The surface that this nanobody covered was mostly helical, with exposed nonpolar side chains set among aspartates and glutamates, and beside the helices ran a loop bearing two phenylalanines. It belonged to a bacterial addiction module antidote protein. All structures and effects on binding described here came from computation, and none from experiment.

Target sequence: MSRPETFHRFDVTEHLTTEADMAVYLEACLEEGDPKLIAAALGDIARARGMTQIARDAGIGRESLYRALSTEGNPEFATIMKVVRALGFKLSVMGTSDTLDTLDKRSA

Starting nanobody: QLQLVESGGGLVQAGGSLRLSCTASGSSPIMGWFRQGPGKEREFVAYIIRREGRTYYADSVKGRFTISRDNAKNTLYLQMNSLKSEDTAVYYCAAYDVLPREFSVWGKGTRVTVSS

Modelled complex:
Amino acid sequence: MSRPETFHRFDVTEHLTTEADMAVYLEACLEEGDPKLIAAALGDIARARGMTQIARDAGIGRESLYRALSTEGNPEFATIMKVVRALGFKLSVMGTSDTLDTLDKRSA
Amino acid sequence: QLQLVESGGGLVQAGGSLRLSCTASGSSPIMGWFRQGPGKEREFVAYIIRREGRTYYADSVKGRFTISRDNAKNTLYLQMNSLKSEDTAVYYCAAYDVLPREFSVWGKGTRVTVSS
């Protein structure tokens, strides 16, 4: 198989046009539980909404936000919450469900 | 390493139906189908975002193809109805990586031939 230049790179984030699409995308990453995926997903959503505006609404410098949500970033939870709120989302917690049993985090 | 194996390809007459399967050795939050027709570049067909089953389709297949997954079996499906000769292609199962924002794990493909 040839490298990426022989087929069109498909970027799922180009389909993040509604808040519902963005929320489902973020939720999928949250269920994986990997902090890097969660940060990257927030970065993807922020770019789809407009990074400059999200940075302003979050009270974070644009470059700082970009780095925090990059592959090398390790943002503090306070930063994550500022971004979540700037995107117009609220976090909520669900109790244990049948779907969470299939992930079985406790067996680790 | 995530591994993907497609099956279900074959020869079918125009107007017919075919169901493709893709068995995965693990899970990925976003999985999809792509295809490469004779002399063409590989193109997007459909993807599905895990759990809630939110689906996305190329315009050329909307209303005719349905993507679904069975998380308990780690299996991705593509139900293809009202097949046309233009649907003739090798169909590839793929898994999306959020980092680096591309479909980066691919199966070997399964051939679908639609006879007119």

Residues were numbered sequentially along each chain, without an antibody numbering scheme. Every edit was made in the binder, and each mutant was compared with the reference, the best design up to that point, beginning with the starting nanobody.

The first mutant combined tyrosine 47 to lysine with arginine 54 to glycine and was predicted to bind more weakly. Tyr47, in the framework just before CDR2, had rested on target Phe10, Val12 and His15 and hydrogen-bonded to the histidine. Arg54, in CDR2, had formed a salt bridge with target Asp21 and touched Val24. The mutant could not be placed reliably, and losing the ring, the charge pair or both might have been responsible.

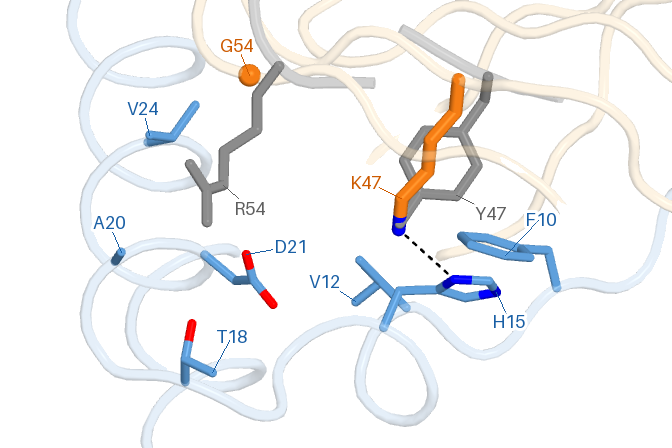
Tyrosine 47 to lysine and arginine 54 to glycine, with old side chains gray, new ones orange, and target residues including Phe10, His15 and Asp21 blue. Throughout, dashed lines are the polar contacts of just the one model drawn; the text counts only contacts that most of the models share.

With isoleucine 30 to asparagine and arginine 101 to glutamate, predicted affinity was much lower. Ile30 in CDR1 had lain against target Tyr25, while Arg101 in CDR3 had paired with target Asp44. No dependable structure emerged. A polar amide would plausibly pack poorly on the ring and a glutamate would repel the aspartate, but the two effects were not separated.

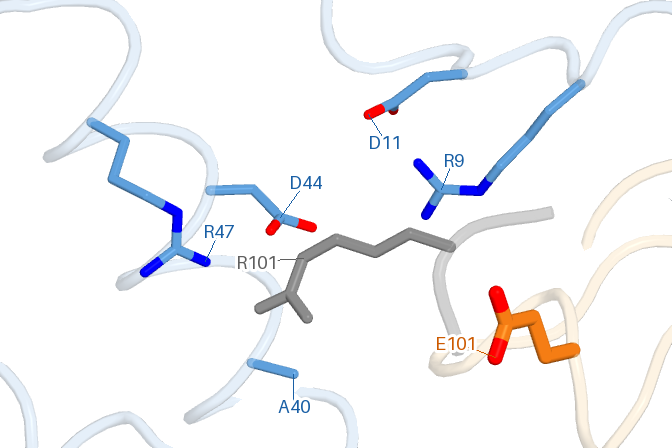
Arginine 101 to glutamate, overlaid on the reference pose near target Arg9, Asp11, Asp44 and Arg47.

Changing tyrosine 96 to phenylalanine, at the start of CDR3, was predicted to be harmful. The tyrosine had touched target Val12, and the edit removed only its hydroxyl. With the mutant's placement uncertain, the contacts did not explain the loss.

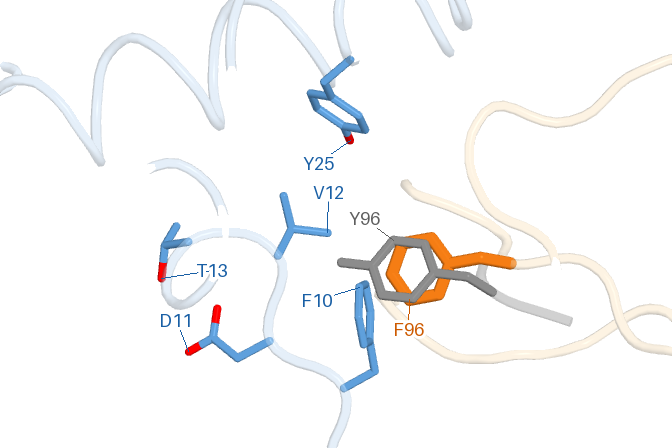
Tyrosine 96 to phenylalanine, with target Asp11, Val12 and Tyr25.

Two CDR2 edits, arginine 51 to alanine and glutamate 52 to arginine, were together predicted to boost binding greatly. The old side chains had only grazed target Leu103 and Val24, respectively. Ala51 now sat against target Val24, Glu27 and Ala28, while Arg52 lay along Val24 and formed a salt bridge with Glu27. Elsewhere, binder Tyr96 and Arg101 gained contact with target Asp11, although Tyr47 let go of target His15. A small residue close to the helix and a positive charge beside its glutamate both made chemical sense, but neither was tested alone. This mutant became the reference.

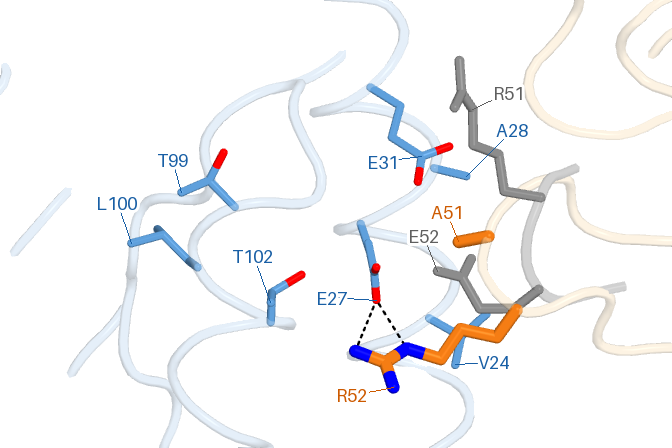
Arginine 51 to alanine and glutamate 52 to arginine, with target Val24, Glu27, Ala28 and Glu31.

On that background, arginine 101 to glycine was predicted to be strongly deleterious. The arginine had bridged target Asp11 and Asp44 and leaned on Thr13, whereas glycine merely brushed Arg9 and Phe10. Binder Tyr96 also lost its hydrogen bonds to target Asp11 and the Val12 backbone, suggesting that the disturbance spread through the loop.

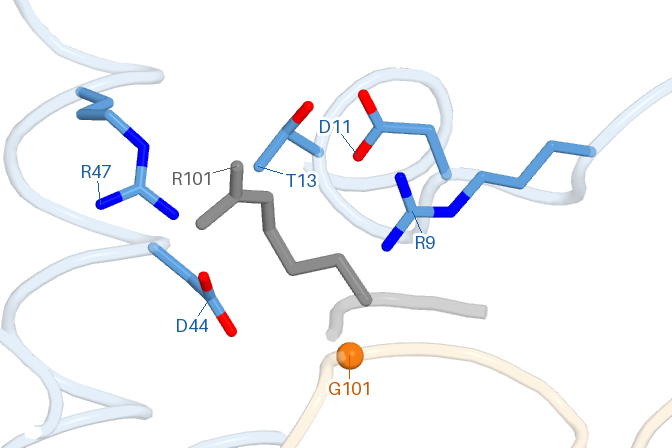
Arginine 101 to glycine, with target Asp11, Thr13 and Asp44.

The CDR1 edit proline 29 to isoleucine was predicted to be neutral and was not carried forward. Both side chains met target Ala28 and Glu32, so another nonpolar group could apparently stand in for the ring.

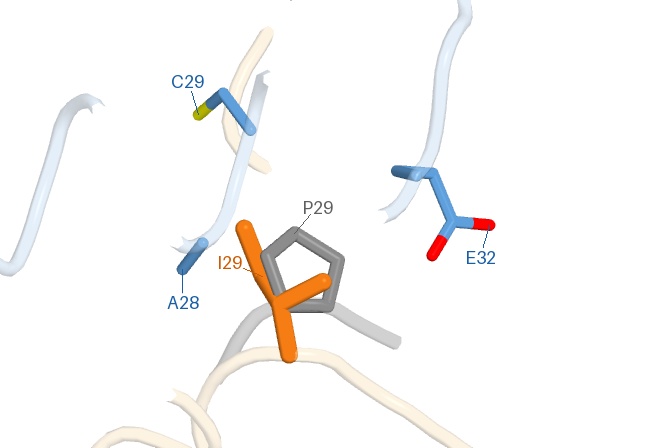
Proline 29 to isoleucine, beside target Ala28, Cys29 and Glu32.

Predicted affinity was lower after the CDR3 edit leucine 99 to glutamine. Leucine had nestled against target Lys36 and Leu37, but glutamine touched Thr71 instead. Giving up nonpolar contact with that helix probably cost more than binder Tyr47 recovered by returning to target His15.

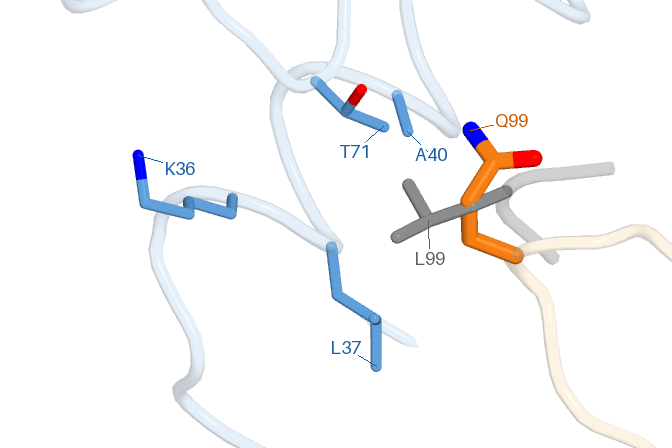
Leucine 99 to glutamine, with target Lys36, Leu37, Ala40 and Thr71.

Serine 104 to aspartate, late in CDR3, was predicted to diminish binding sharply. Neither residue made lasting contact with the target, so direct contacts offered no explanation. Binder Arg101 did lose its salt bridge to target Asp11, and the added negative charge may have unsettled the loop or been unwelcome near an acidic surface.

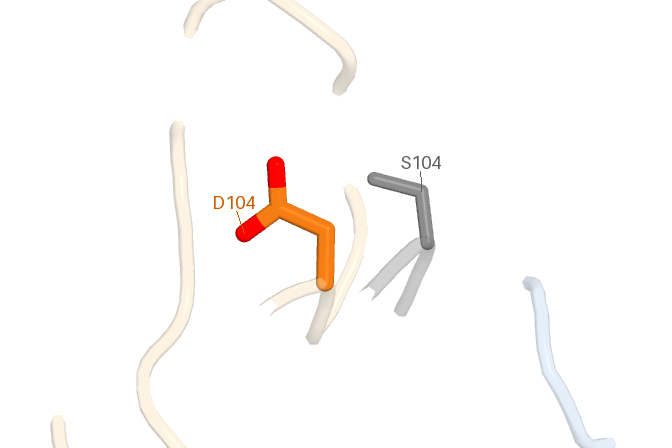
Serine 104 to aspartate, with no target residue near enough to be drawn.

A mutant carrying leucine 99 to tyrosine and arginine 101 to glycine was predicted to bind far more weakly. Position 99 left target Lys36 and Leu37 for Thr71, and position 101 lost its salt bridges and all steady contact. Since the glycine edit alone had already brought a large predicted loss, the tyrosine's share remained unclear.

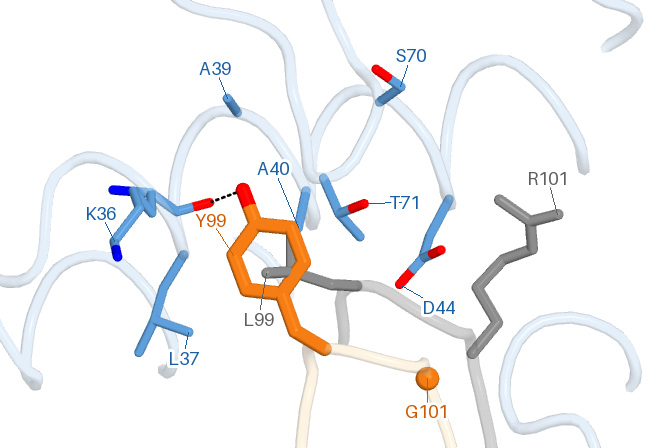
Leucine 99 to tyrosine and arginine 101 to glycine, with target Lys36, Leu37, Asp44 and Thr71.

In the framework, tyrosine 47 to leucine was predicted to be very harmful. The ring had spanned target Phe10 and Val12, while leucine reached only Phe10, and binder Tyr96 lost its hydrogen bonds to the same stretch of target. Hydrophobic character alone seemed insufficient where a broad, flat side chain had been.

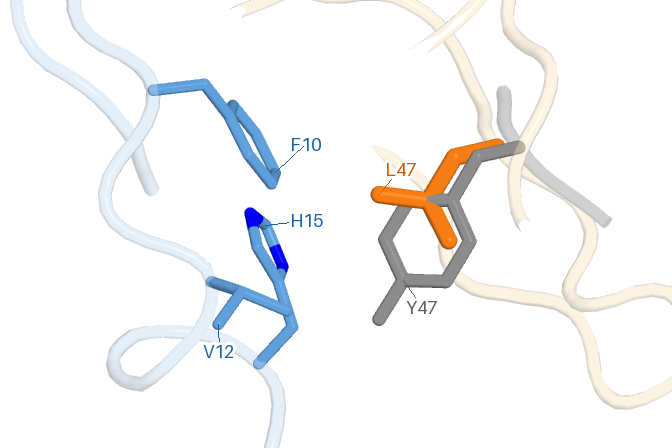
Tyrosine 47 to leucine, facing target Phe10, Val12 and His15.

The mutant with proline 29 to alanine had lower predicted affinity. Alanine still touched target Ala28 and Glu32, and its backbone even added a hydrogen bond to Glu32. However, binder Val98 lost target Cys29, and Arg101 lost its salt bridge to target Asp11. Because isoleucine had been tolerated here, reduced bulk was a likelier cause than the loss of proline's rigidity.

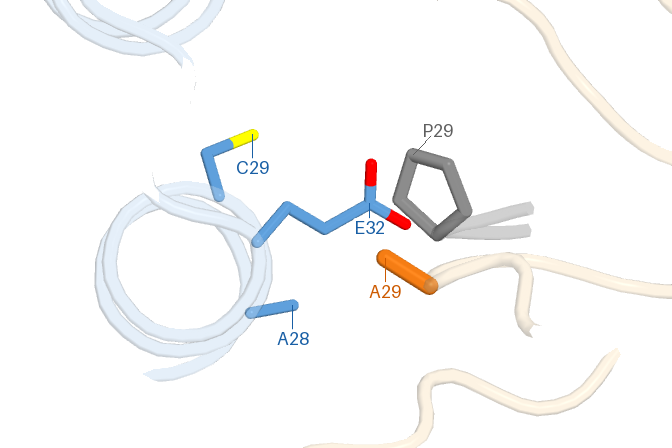
Proline 29 to alanine, beside target Ala28, Cys29 and Glu32.

Tyrosine 96 to histidine was predicted to be highly deleterious. In this reference, the tyrosine had contacted target Asp11 and Val12, hydrogen-bonding to the former and to the backbone of the latter. The smaller, more polar histidine scarcely reached Val12. Binder Val98 and Leu99 also came away from target Cys29 and Leu37, so the loop appeared to lose its hold with little in return.

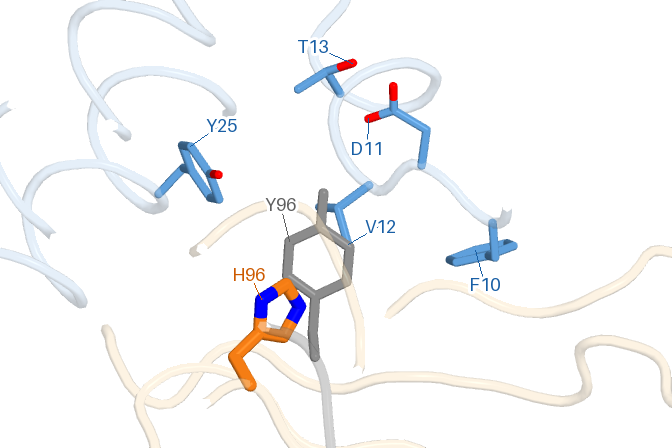
Tyrosine 96 to histidine, with target Asp11, Val12 and Tyr25.

Tyrosine 96 to isoleucine was predicted to be beneficial. Isoleucine gave up the contacts with target Asp11 and Val12 and settled against Leu37. Binder Pro100 gained target Tyr25 and Tyr47 regained its hydrogen bond to target His15, although Val98 and Leu99 again lost contacts. The hydrogen bonds of Tyr96 were thus dispensable. A branched aliphatic residue may have allowed a different packing of CDR3 that the phenylalanine and histidine rings did not. This mutant became the reference, retaining both CDR2 edits.

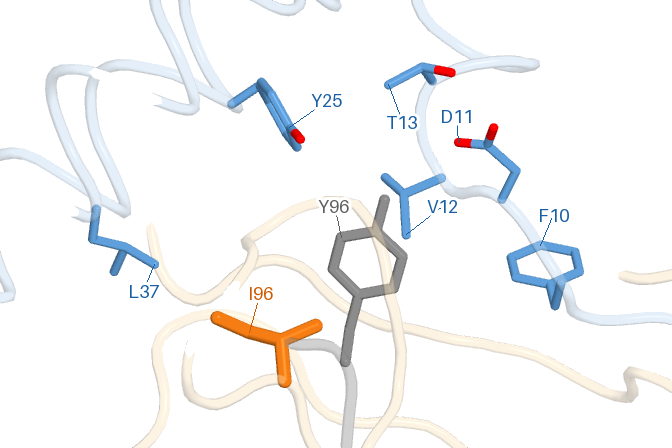
Tyrosine 96 to isoleucine, with target Asp11, Val12, Tyr25 and Leu37.

Repeated alongside Ile96, arginine 101 to glycine was predicted to diminish binding. Glycine kept the main-chain hydrogen bonds that this position now made to target Val12 and Tyr25, but lost the contact with Thr13 and the salt bridge to Asp44. Those surviving bonds needed no side chain, which perhaps explained why the penalty was milder than before.

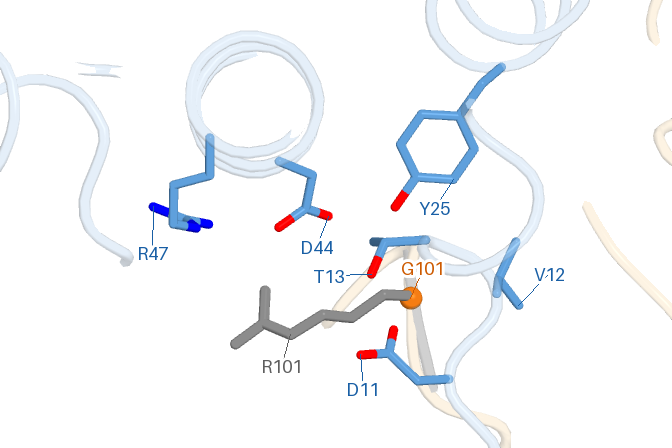
Arginine 101 to glycine, with target Val12, Thr13, Tyr25 and Asp44.

For arginine 101 to tyrosine, predicted affinity was far lower. The complex could not be modelled with confidence. Tyrosine had no positive charge to offer target Asp44, and its stiff ring may also have disrupted the main-chain bonds that glycine preserved.

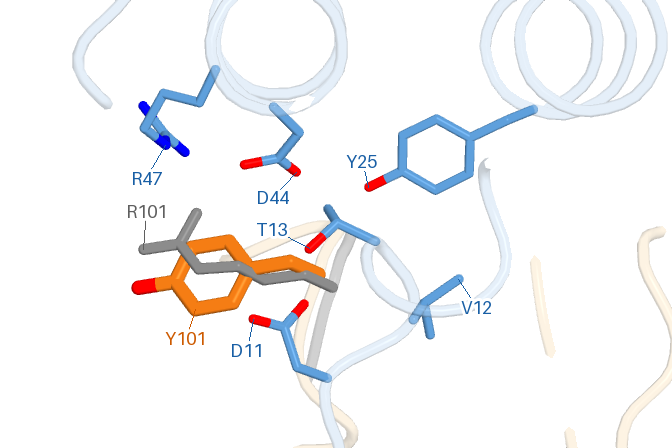
Arginine 101 to tyrosine, with target Val12, Tyr25, Asp44 and Arg47.

One position earlier, proline 100 to alanine was predicted to be severely harmful. The proline had occupied a largely nonpolar patch formed by target Tyr25, Cys29, Leu37, Ala40 and Ala41. Alanine found no stable contact, and the nanobody shifted, separating Ile96 from target Leu37 and Arg101 from target Val12 and Thr13. Proline probably both filled the patch and held the loop in shape.

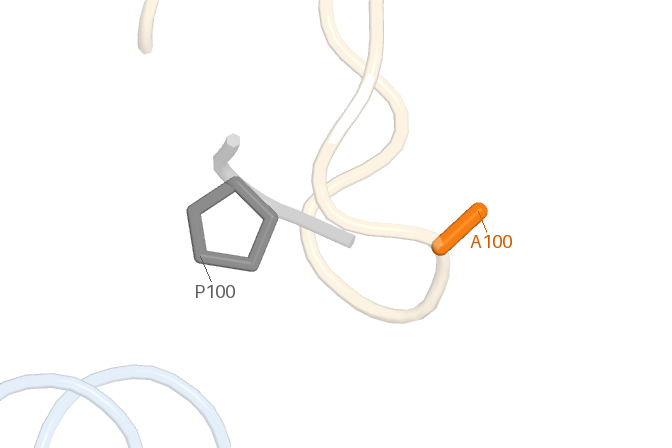
Proline 100 to alanine, with the old binder overlaid on the new pose and no target residue near enough to be drawn.

With isoleucine 30 to tyrosine, the nanobody was predicted to bind much more weakly. Isoleucine had rested on target Tyr25, and no trustworthy arrangement was found for the mutant. The larger ring may have crowded that site.

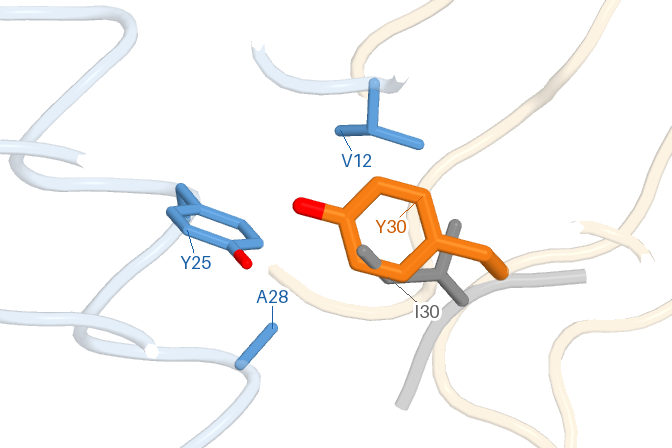
Isoleucine 30 to tyrosine, near target Val12, Tyr25 and Ala28.

Arginine 101 to lysine was predicted to be harmless, with no clear gain, and the reference stayed unchanged. Lysine preserved the main-chain bonds to target Val12 and Tyr25 and still lay against Thr13 and Asp44, though without a defined salt bridge. A long, flexible, positive side chain therefore seemed sufficient.

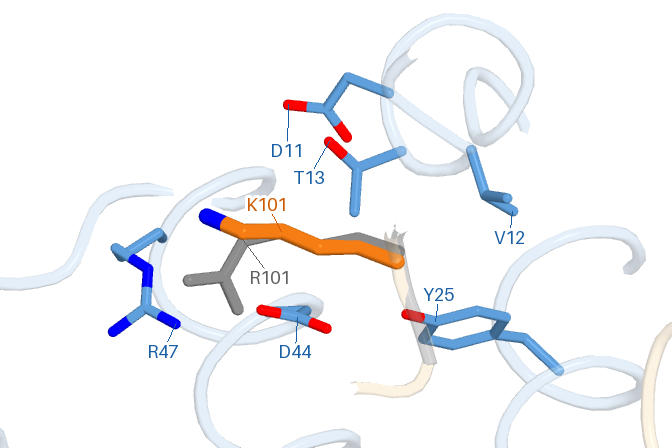
Arginine 101 to lysine, with target Val12, Thr13, Tyr25 and Asp44.

The best design overall carried arginine 51 to alanine, glutamate 52 to arginine and tyrosine 96 to isoleucine. It was predicted to bind far more tightly than the start, and its interface was modelled with moderate confidence.

Final nanobody: QLQLVESGGGLVQAGGSLRLSCTASGSSPIMGWFRQGPGKEREFVAYIIRARGRTYYADSVKGRFTISRDNAKNTLYLQMNSLKSEDTAVYYCAAIDVLPREFSVWGKGTRVTVSS

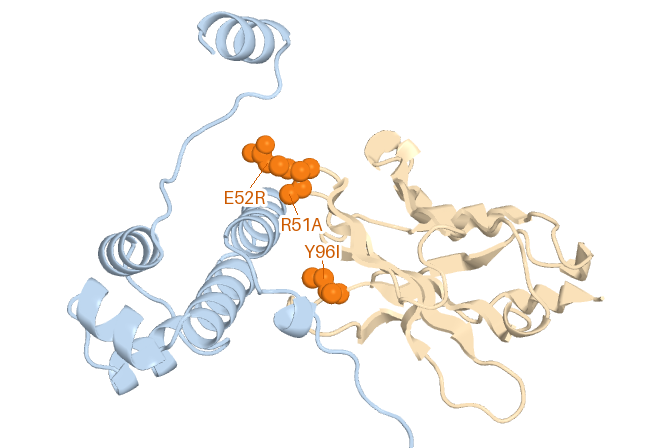
The whole final complex, with the target pale blue, the binder pale orange and the side chains that differ from the start as orange spheres.

Taken together, the predictions favored a binder that covered this target's nonpolar patches and met its acidic residues with positive charge. In CDR3, that meant proline at 100 on the patch around target Tyr25 and Leu37, isoleucine at 96 beside it, and arginine or lysine at 101 toward target Asp44. In CDR2, they favored the pairing of a small Ala51 with a positive Arg52 at target Val24 and Glu27. Binder Arg50 and Arg54 added salt bridges to target Glu31 and Glu32 and to Asp21, respectively, though neither was tested alone. The preferred supporting residues were an aromatic Tyr47 over target Phe10, Val12 and His15, a compact Ile30 against target Tyr25, and proline or isoleucine at 29.

The predictions argued against shrinking positions 29, 47, 100 or 101, putting tyrosine at 30 or 101, using phenylalanine or histidine at 96, or exchanging Leu99 for glutamine. They also disfavored aspartate at 104, even though that position made no steady contact with the target.